Minibinder design against a Pseudomonas TonB-dependent receptor

Target sequence: MSDPPLKQVVSRTYEAGLRGHSTVNTDSTIDWKLSAFRTDNSDDIVSQPSSVAPGYGYYVNAGKTRRQGIDAYVQYRTSDWFAYTTLAYVDATYQSNLSLTSANNPEADANGNIAVARGEKIPGISPWQLKMGGDYKVTPALTLGADMIASSSQYYVGDDSNWNAKLAGYAVFNVHSEYQLSQTIKRFAKLDNALDRKYATYGTFAVVGDIPSLGLSNPQTVTPAAPRAMHAGFNVKF

Starting binder: GIKVVIEFWIRERDTYQNPNGDKYEEDVELAGTMESDNVDTKEDREKFLKKVFEKMEELMEKMEKVVEE

Modelled complex:
């Protein structure tokens, strides 16, 4: 071990959990799961510019990261309907101090760098995610269902120092139906984003200033998520 | 009656990626299962849960020994 080699990347995960299945009656079941985890990652080695040989570099450990949280699931099912809920929580953090380039970040220094401190949240990750849904057989031929998908707020990609306002969380509702037209033909329909919620799932910093006609004065930029949409069709079984 | 199956586990997993791109994993997992055909009364449920926690403690002690070795 006379030379420092390129480091092996290690991801270490600790997990513990419980999962249960119960039959309540001859036609009803409950399935559930609850687990907790912690994943510690070593980071890659990254080059830094050499003051002695411009264009060449030496390497330094990039920061360590940690992701920890819980996952939970519950489903109740009968012959006529089922309902479910999933919940995920992830606390994703840097575990080392480091400097990163984020030139379009308003809080970057003159060189376009931001200082990232141990304990700051990794951007682009919503800590809480909730999904709920279910189906109900209204008649032997007709099934209706709904689901909801929700995410908490998150830091914009490029805000690794956690200095800027966060991208807002959201909840989106979807509905769907199936109708058995014949033994071989099933019609389906779904309405995505039934309440026409305006939201975004991704945000970052973009260049501003040189295109005033486009209104690009705020470097925080999002990609809008899909509006309400209807889809319909047939499934045919031969 | 009410039939219950509970599974539980404790896992430690290391994933390695060498500089040449090779990946491999090392796992230690201890797991157990408990079931009952009937937990209809509060007393039956409490007794079942107590057994589950006792087994989980056994797995925790086992994991500590495996890690130390």
């Amino acid at each position: 071990m006379s030379d420092p080699p390129l480091k092996q990347v290690v991801s270490r995960t600790y997990e513990a959990g419980l999962r249960g299945h119960s039959t309540v009656n001859t036609d009803s079941t409950i399935d559930w799961k609850l687990s907790a985890f912690r994943t510690d990652n070593s980071d890659d080695i990254v080059s830094q510019p050499s003051s002695v040989a411009p264009g060449y570099g030496y390497y330094v450990n990039a920061g360590k990261t940690r992701r920890q949280g819980i996952d939970a699931y519950v489903q109740y099912r009968t012959s006529d309907w089922f309902a479910y809920t999933t919940l995920a929580y992830v606390d994703a953090t840097y575990q080392s101090n480091l400097s990163l380039t984020s030139a379009n970040n308003p809080e970057a220094d003159a060189n376009g760098n931001i200082a990232v401190a141990r304990g700051e949240k990794i951007p682009g990750i919503s800590p809480w995610q909730l999904k709920m849904g279910g189906d109900y057989k209204v008649t032997p031929a007709l099934t209706l269902g709904a689901d909801m998908i929700a995410s908490s707020s998150q830091y914009y990609v490029g805000d690794d120092s956690n200095w800027n306002a966060k991208l807002a969380g959201y909840a989106v509702f979807n509905v769907h139906s199936e109708y058995q037209l014949s033994q071989t033909i099933k019609r389906f329909a779904k309405l995505d984003n039934a309440l026409d919620r305006k939201y975004a799932t991704y945000g970052t910093f973009a260049v501003v200033g040189d295109i005033p006609s486009l209104g690009l004065s705020n470097p925080q930029t999002v990609t809008p998520a899909a509006p309400r949409a209807m889809h319909a069709g047939f499934n045919v079984k031969f | 009656g009410i039939k219950v199956v509970i599974e539980f586990w404790i896992r430690e997993r290391d994933t390695y990626q060498n500089p040449n791109g090779d990946k491999y994993e090392e796992d230690v997992e201890l797991a157990g299962t408990m079931e009952s055909d009937n937990v209809d009364t509060k007393e039956d449920r409490e007794k079942f849960l107590k057994k589950v926690f006792e087994k989980m403690e056994e797995l925790m002690e086992k994991m500590e020994k495996v890690v130390e070795e």

All structures and binding outcomes here come from prediction, and none has been measured.

1. The first mutation is E7D, in the binder's first strand, where Glu7 makes a backbone hydrogen bond and a salt bridge with target Arg19. Predicted binding is stronger, and this design becomes the parent sequence. Asp7 keeps both interactions, while binder Phe53 gains contact with target Leu18 and binder Asp14 stops packing against target Arg12. The shorter acid still reaches its partner, but the contacts do not clearly explain the gain.

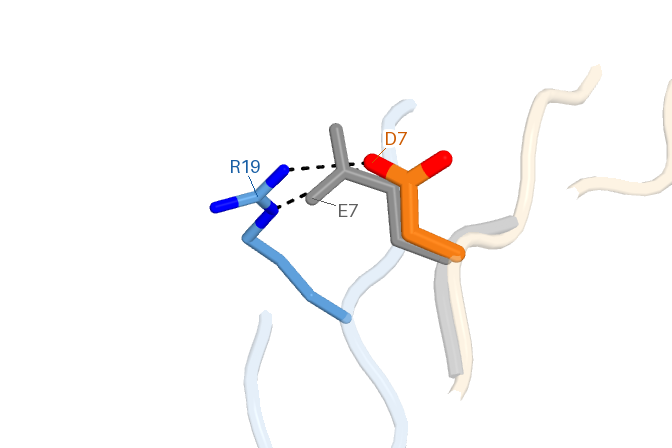
E7D beside target Arg19, with the old side chain in gray, the new one in orange and the target residue in blue. Only one of the repeated predictions is pictured each time, with dashes for its possible hydrogen bonds; the discussion ignores those that don't recur across predictions.

2. V66R replaces a valine in the binder's helix that has no lasting contact with the target. Expected affinity is about the same, so the parent sequence stays. Arg66 also finds no steady partner, which probably explains the result despite a few contact shifts along the first strand.

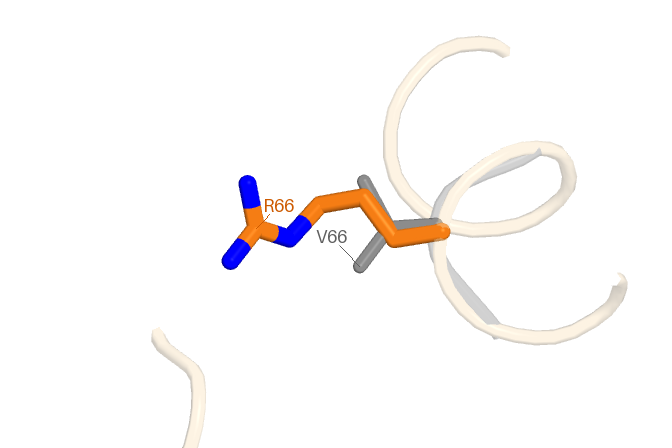
V66R, with the old binder laid onto the new pose and no target residue near enough to draw.

3. V4S and V5K change neighbors in the first strand. Binder Val4 only grazes target His21 and Ser22, and Val5 pairs its backbone with His21. The mutations are expected to enhance affinity, and both join the parent sequence. Ser4 now hydrogen-bonds to target Ser22, Lys5 keeps the backbone pairing, and binder Asp14 again packs against target Arg12. A small hydroxyl plausibly suits the serine opposite, though neither mutation is tested alone.

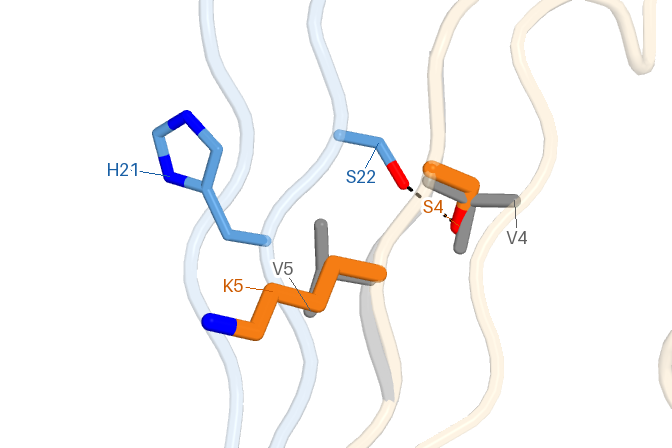
V4S and V5K with target His21 and Ser22, the old binder overlaid on the new pose.

4. This round combines K3N and R11H. Binder Lys3 hydrogen-bonds with target Thr23, while Arg11 has a backbone bond and a salt bridge to target Glu15. The variant is predicted to bind worse and is dropped. Both positions stay paired through the backbone, but a second bond to Thr23 disappears, as do the salt bridge and binder Trp9's hydrogen bond to Glu15. The losses at either target residue could be responsible.

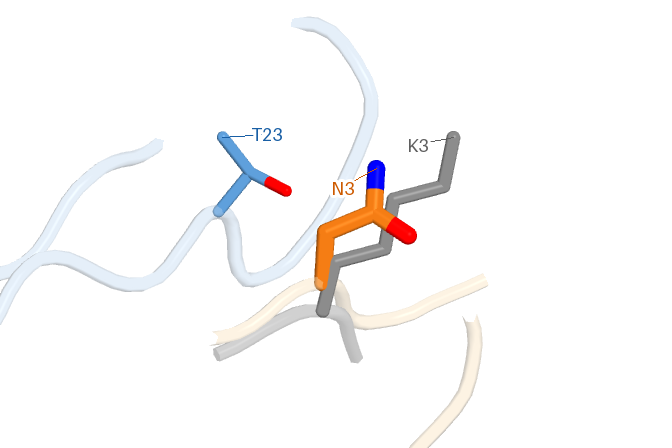
K3N next to target Thr23.

5. F8I, R11Q, P19I and K23I come together. Binder Phe8 rests on target Leu18, and Arg11 bridges to target Glu15. Pro19, in a binder loop, and Lys23, in its second strand, brush target Leu6 and Val10 respectively. Predicted binding is weaker, and the parent sequence is retained. Ile8 still meets Leu18, but Gln11 forms no salt bridge, Ile19 and Ile23 have no stable contacts, and binder Phe53 leaves Leu18. The missing charge pair is one possible cause among several.

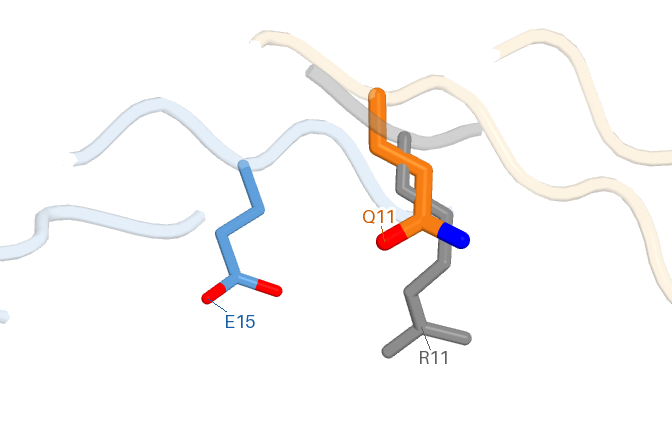
R11Q opposite target Glu15.

6. The next mutations are I6K, D7S, R11E and D14S. Binder Ile6 lies against target Leu18 and Trp32, while Asp7, Arg11 and Asp14 form salt bridges with target Arg19, Glu15 and Arg12 respectively. The set is expected to reduce affinity sharply and is discarded. All three bridges vanish, although Ser14 hydrogen-bonds to target Arg12. Lys6 makes only glancing contact, and Glu11 puts a negative charge near Glu15. Repulsion, lost charge pairs and poorer hydrophobic packing probably add up.

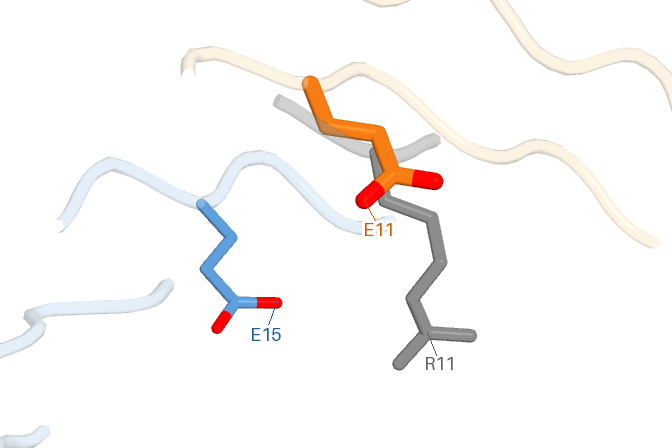
R11E and target Glu15.

7. K5T and W9M alter two strand positions. Binder Lys5 pairs with the backbone of target His21. Trp9 spreads across target Glu15, Gly17, Leu18, Arg19 and Lys33, and hydrogen-bonds to Glu15. The design is predicted to bind worse, so neither mutation is kept. Backbone pairing survives at both positions, but Met9 packs only against Glu15. A flexible, narrower side chain likely cannot cover the surface that the flat indole does, though K5T may contribute.

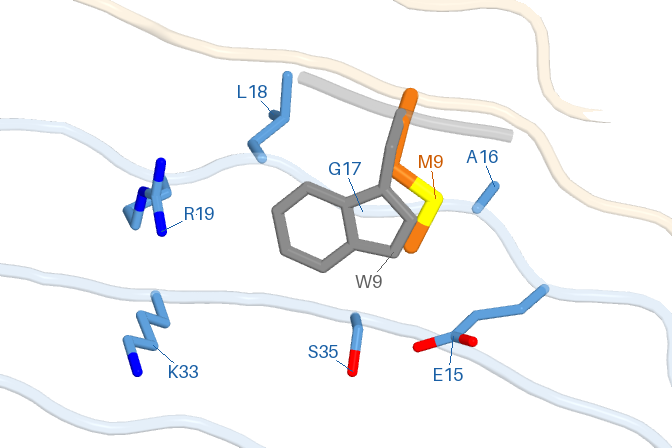
W9M among target Glu15, Gly17, Leu18, Arg19 and Lys33.

8. I2L is tried with W9N. Binder Ile2, in a loop, touches target Val24, and Trp9 covers the patch around target Gly17. Predicted binding is much weaker, leaving the parent sequence in place. Leu2 reaches target Val24 and Asn25, whereas Asn9 hydrogen-bonds to the Gly17 backbone and loses all of the ring's packing. Glycine leaves room for a large side chain, so the small, polar asparagine is the likelier cause.

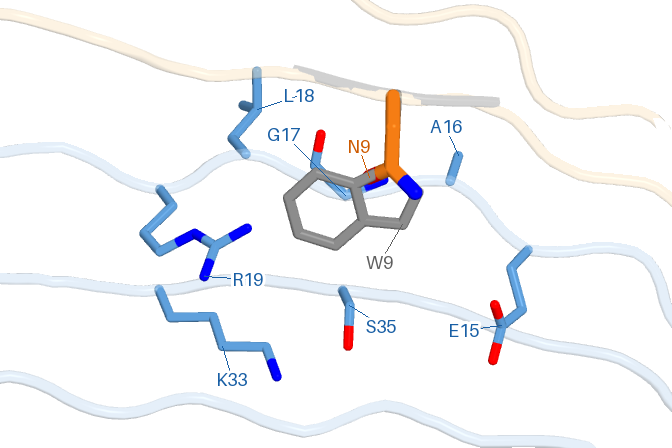
W9N with the target stretch from Glu15 to Arg19, plus Lys33 and Ser35.

9. This round makes D7P and R13K. Binder Asp7 holds target Arg19 through both backbone and charge, and Arg13 pairs with the backbone of target Thr13. The variant is predicted to bind far worse and is set aside. Lys13 keeps its pairing, and Pro7 retains a backbone bond and packs against Arg19, but the salt bridge goes. Binder Lys3 and Lys5 also lose their backbone bonds to target Thr23 and His21. Proline lacks an amide hydrogen and constrains the backbone, so it probably unzips this end of the strand.

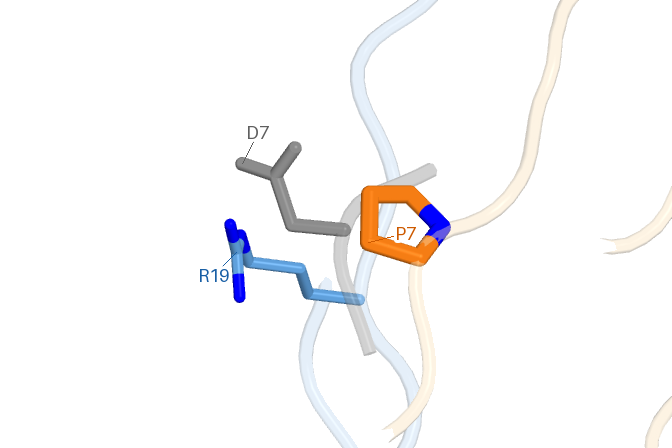
D7P alongside target Arg19.

10. I10Y, E12R, D14Q and T15I fall farther along the first strand. Binder Ile10 skims target Glu15 and Ala16, Glu12 and Asp14 both form salt bridges with target Arg12, and Thr15 pairs with and packs against target Val10 and Ser11. Together the mutations are expected to enhance affinity, and all four enter the parent sequence. Tyr10 settles on target Ala16, binder Arg12 keeps its predecessor's contact with target Tyr14, Gln14 hydrogen-bonds to and lies against target Arg12, and Ile15 preserves the threonine's contacts. Better packing may outweigh the loss of both bridges and of the one from binder Arg11 to target Glu15, but no single mutation can be credited.

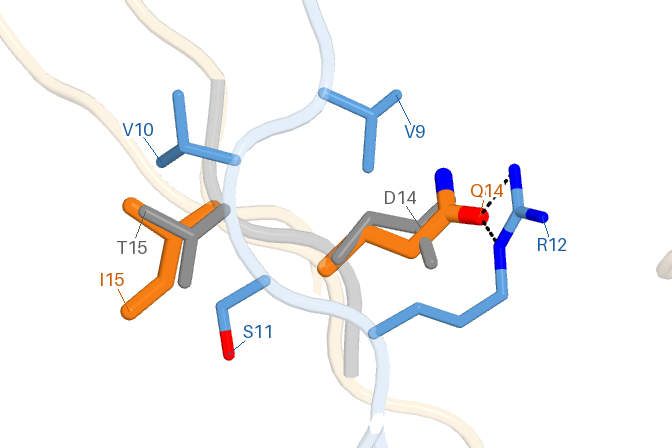
T15I and D14Q with target Val9, Val10, Ser11 and Arg12.

11. S4T, I6V, R13F and Y24V follow. Binder Ser4 hydrogen-bonds to target Ser22, Ile6 leans on target Trp32, Arg13 pairs with target Thr13, and second-strand Tyr24 bonds to and packs against target Lys7. Predicted binding is essentially unchanged, and the set is not adopted. Thr4, Val6 and Phe13 maintain those contacts, with Val6 adding target Leu18, while binder Val24 loses Lys7. Gains and losses may cancel.

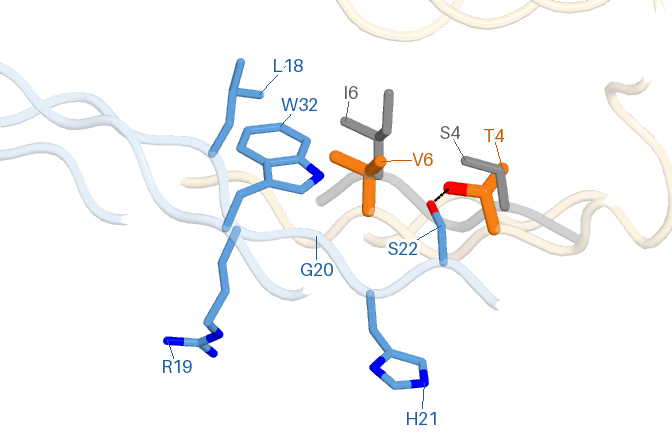
I6V and S4T facing target Leu18 through Ser22 and Trp32.

12. R13H is paired with V66R. Binder Arg13 has its backbone bond to target Thr13, and Val66 has no regular partner. The pair is expected to reduce affinity and is not carried forward. His13 keeps the bond and Arg66 stays unengaged, while binder Trp9 loses contact with target Arg19. Since V66R was neutral in an earlier parent sequence, R13H is the likelier cause. Its contacts do not show why, and uncharged Phe13 was tolerated in round 11.

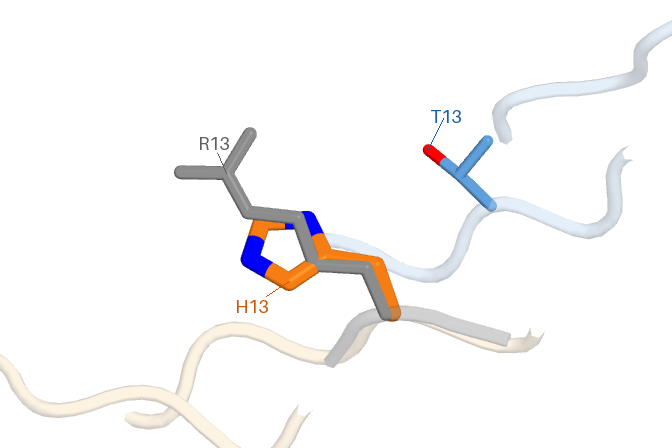
R13H across from target Thr13.

13. Q17E changes a first-strand glutamine that pairs with the backbone of target Gln8. The variant is predicted to bind about as well, and the parent sequence stands. Glu17 makes the same bond, suggesting that the main chain matters more here than the choice of amide or acid.

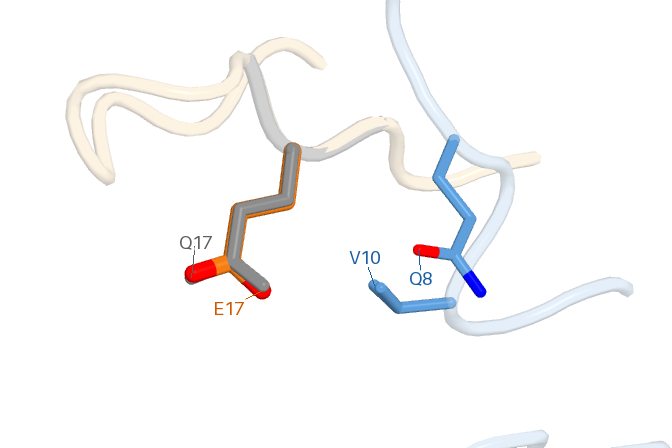
Q17E near target Gln8 and Val10.

14. This round introduces I2H, I6E, D7E and R13W. Binder Ile2 lightly touches target Thr23, Ile6 sits against target Trp32, Asp7 bridges to target Arg19, and Arg13 pairs with target Thr13. Predicted binding is far weaker, so all four are dropped. The new residues keep those contacts, but binder Ile15 loses its packing on target Val10 and Ser11 and its backbone bond to Val10. An acid against Trp32 may be costly, and Glu7 reverses the mutation favored in round 1, though the effects cannot be separated.

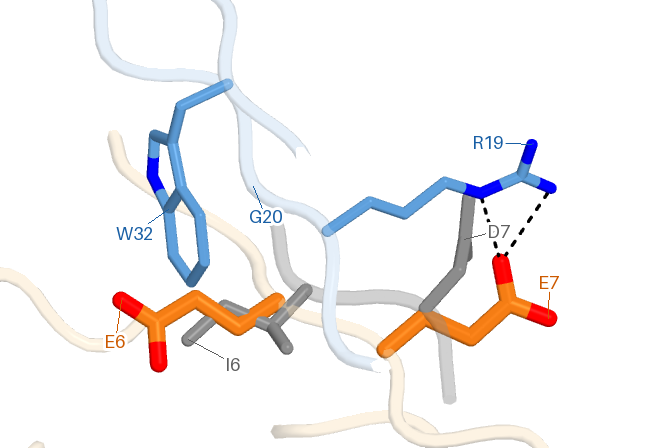
D7E and I6E with target Arg19, Gly20 and Trp32.

15. Y10V and P19E replace binder Tyr10, which covers target Ala16, and Pro19, which scarcely reaches target Leu6. Expected affinity holds roughly level, and the parent sequence is kept. Binder Val10 still packs against Ala16, and Glu19 remains peripheral. This suggests that position 10 does not require an aromatic ring.

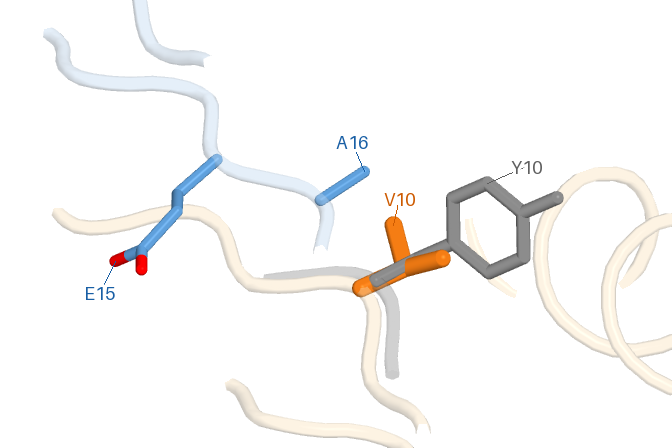
Y10V beside target Glu15 and Ala16.

The best design comes from round 10 and carries V4S, V5K, E7D, I10Y, E12R, D14Q and T15I. It is predicted to bind far better than the starting binder, with a confidently modelled interface.

Final binder: GIKSKIDFWYRRRQIYQNPNGDKYEEDVELAGTMESDNVDTKEDREKFLKKVFEKMEELMEKMEKVVEE

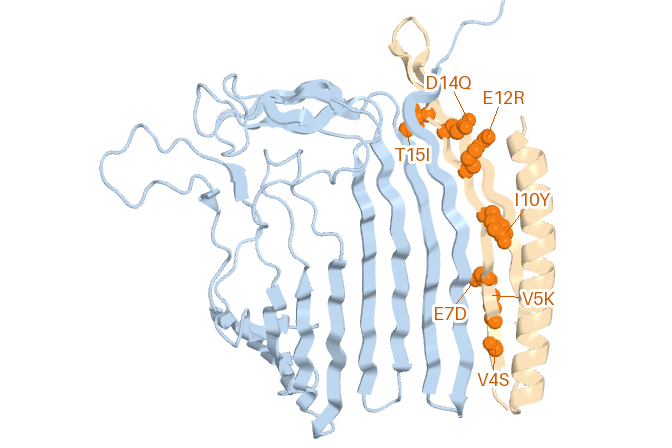
The final complex, with the target in pale blue, the binder in pale orange and side chains that differ from the start as orange spheres.

The predictions favor a long binder strand whose odd positions from 3 to 17 pair with the target backbone from Thr23 to Gln8. Along it, they prefer tryptophan at 9 over target Gly17, aspartate rather than glutamate at 7 opposite target Arg19, and a hydrophobic residue at 6 against target Trp32. A small hydroxyl at 4 suits target Ser22, side chains at 10, 12 and 15 supply packing, and a polar residue at 14 meets target Arg12. Outside this strand, binder Tyr24 and Met56 contact target Lys7 and Leu18 respectively.

Arginine appears safest at binder positions 11 and 13, although the Arg11 salt bridge is absent from the final model. The predictions argue against proline within the pairing strand, a smaller residue at 9, a charge at 6 and an acid facing target Glu15. Most of these preferences are inferred from mutations made in combination.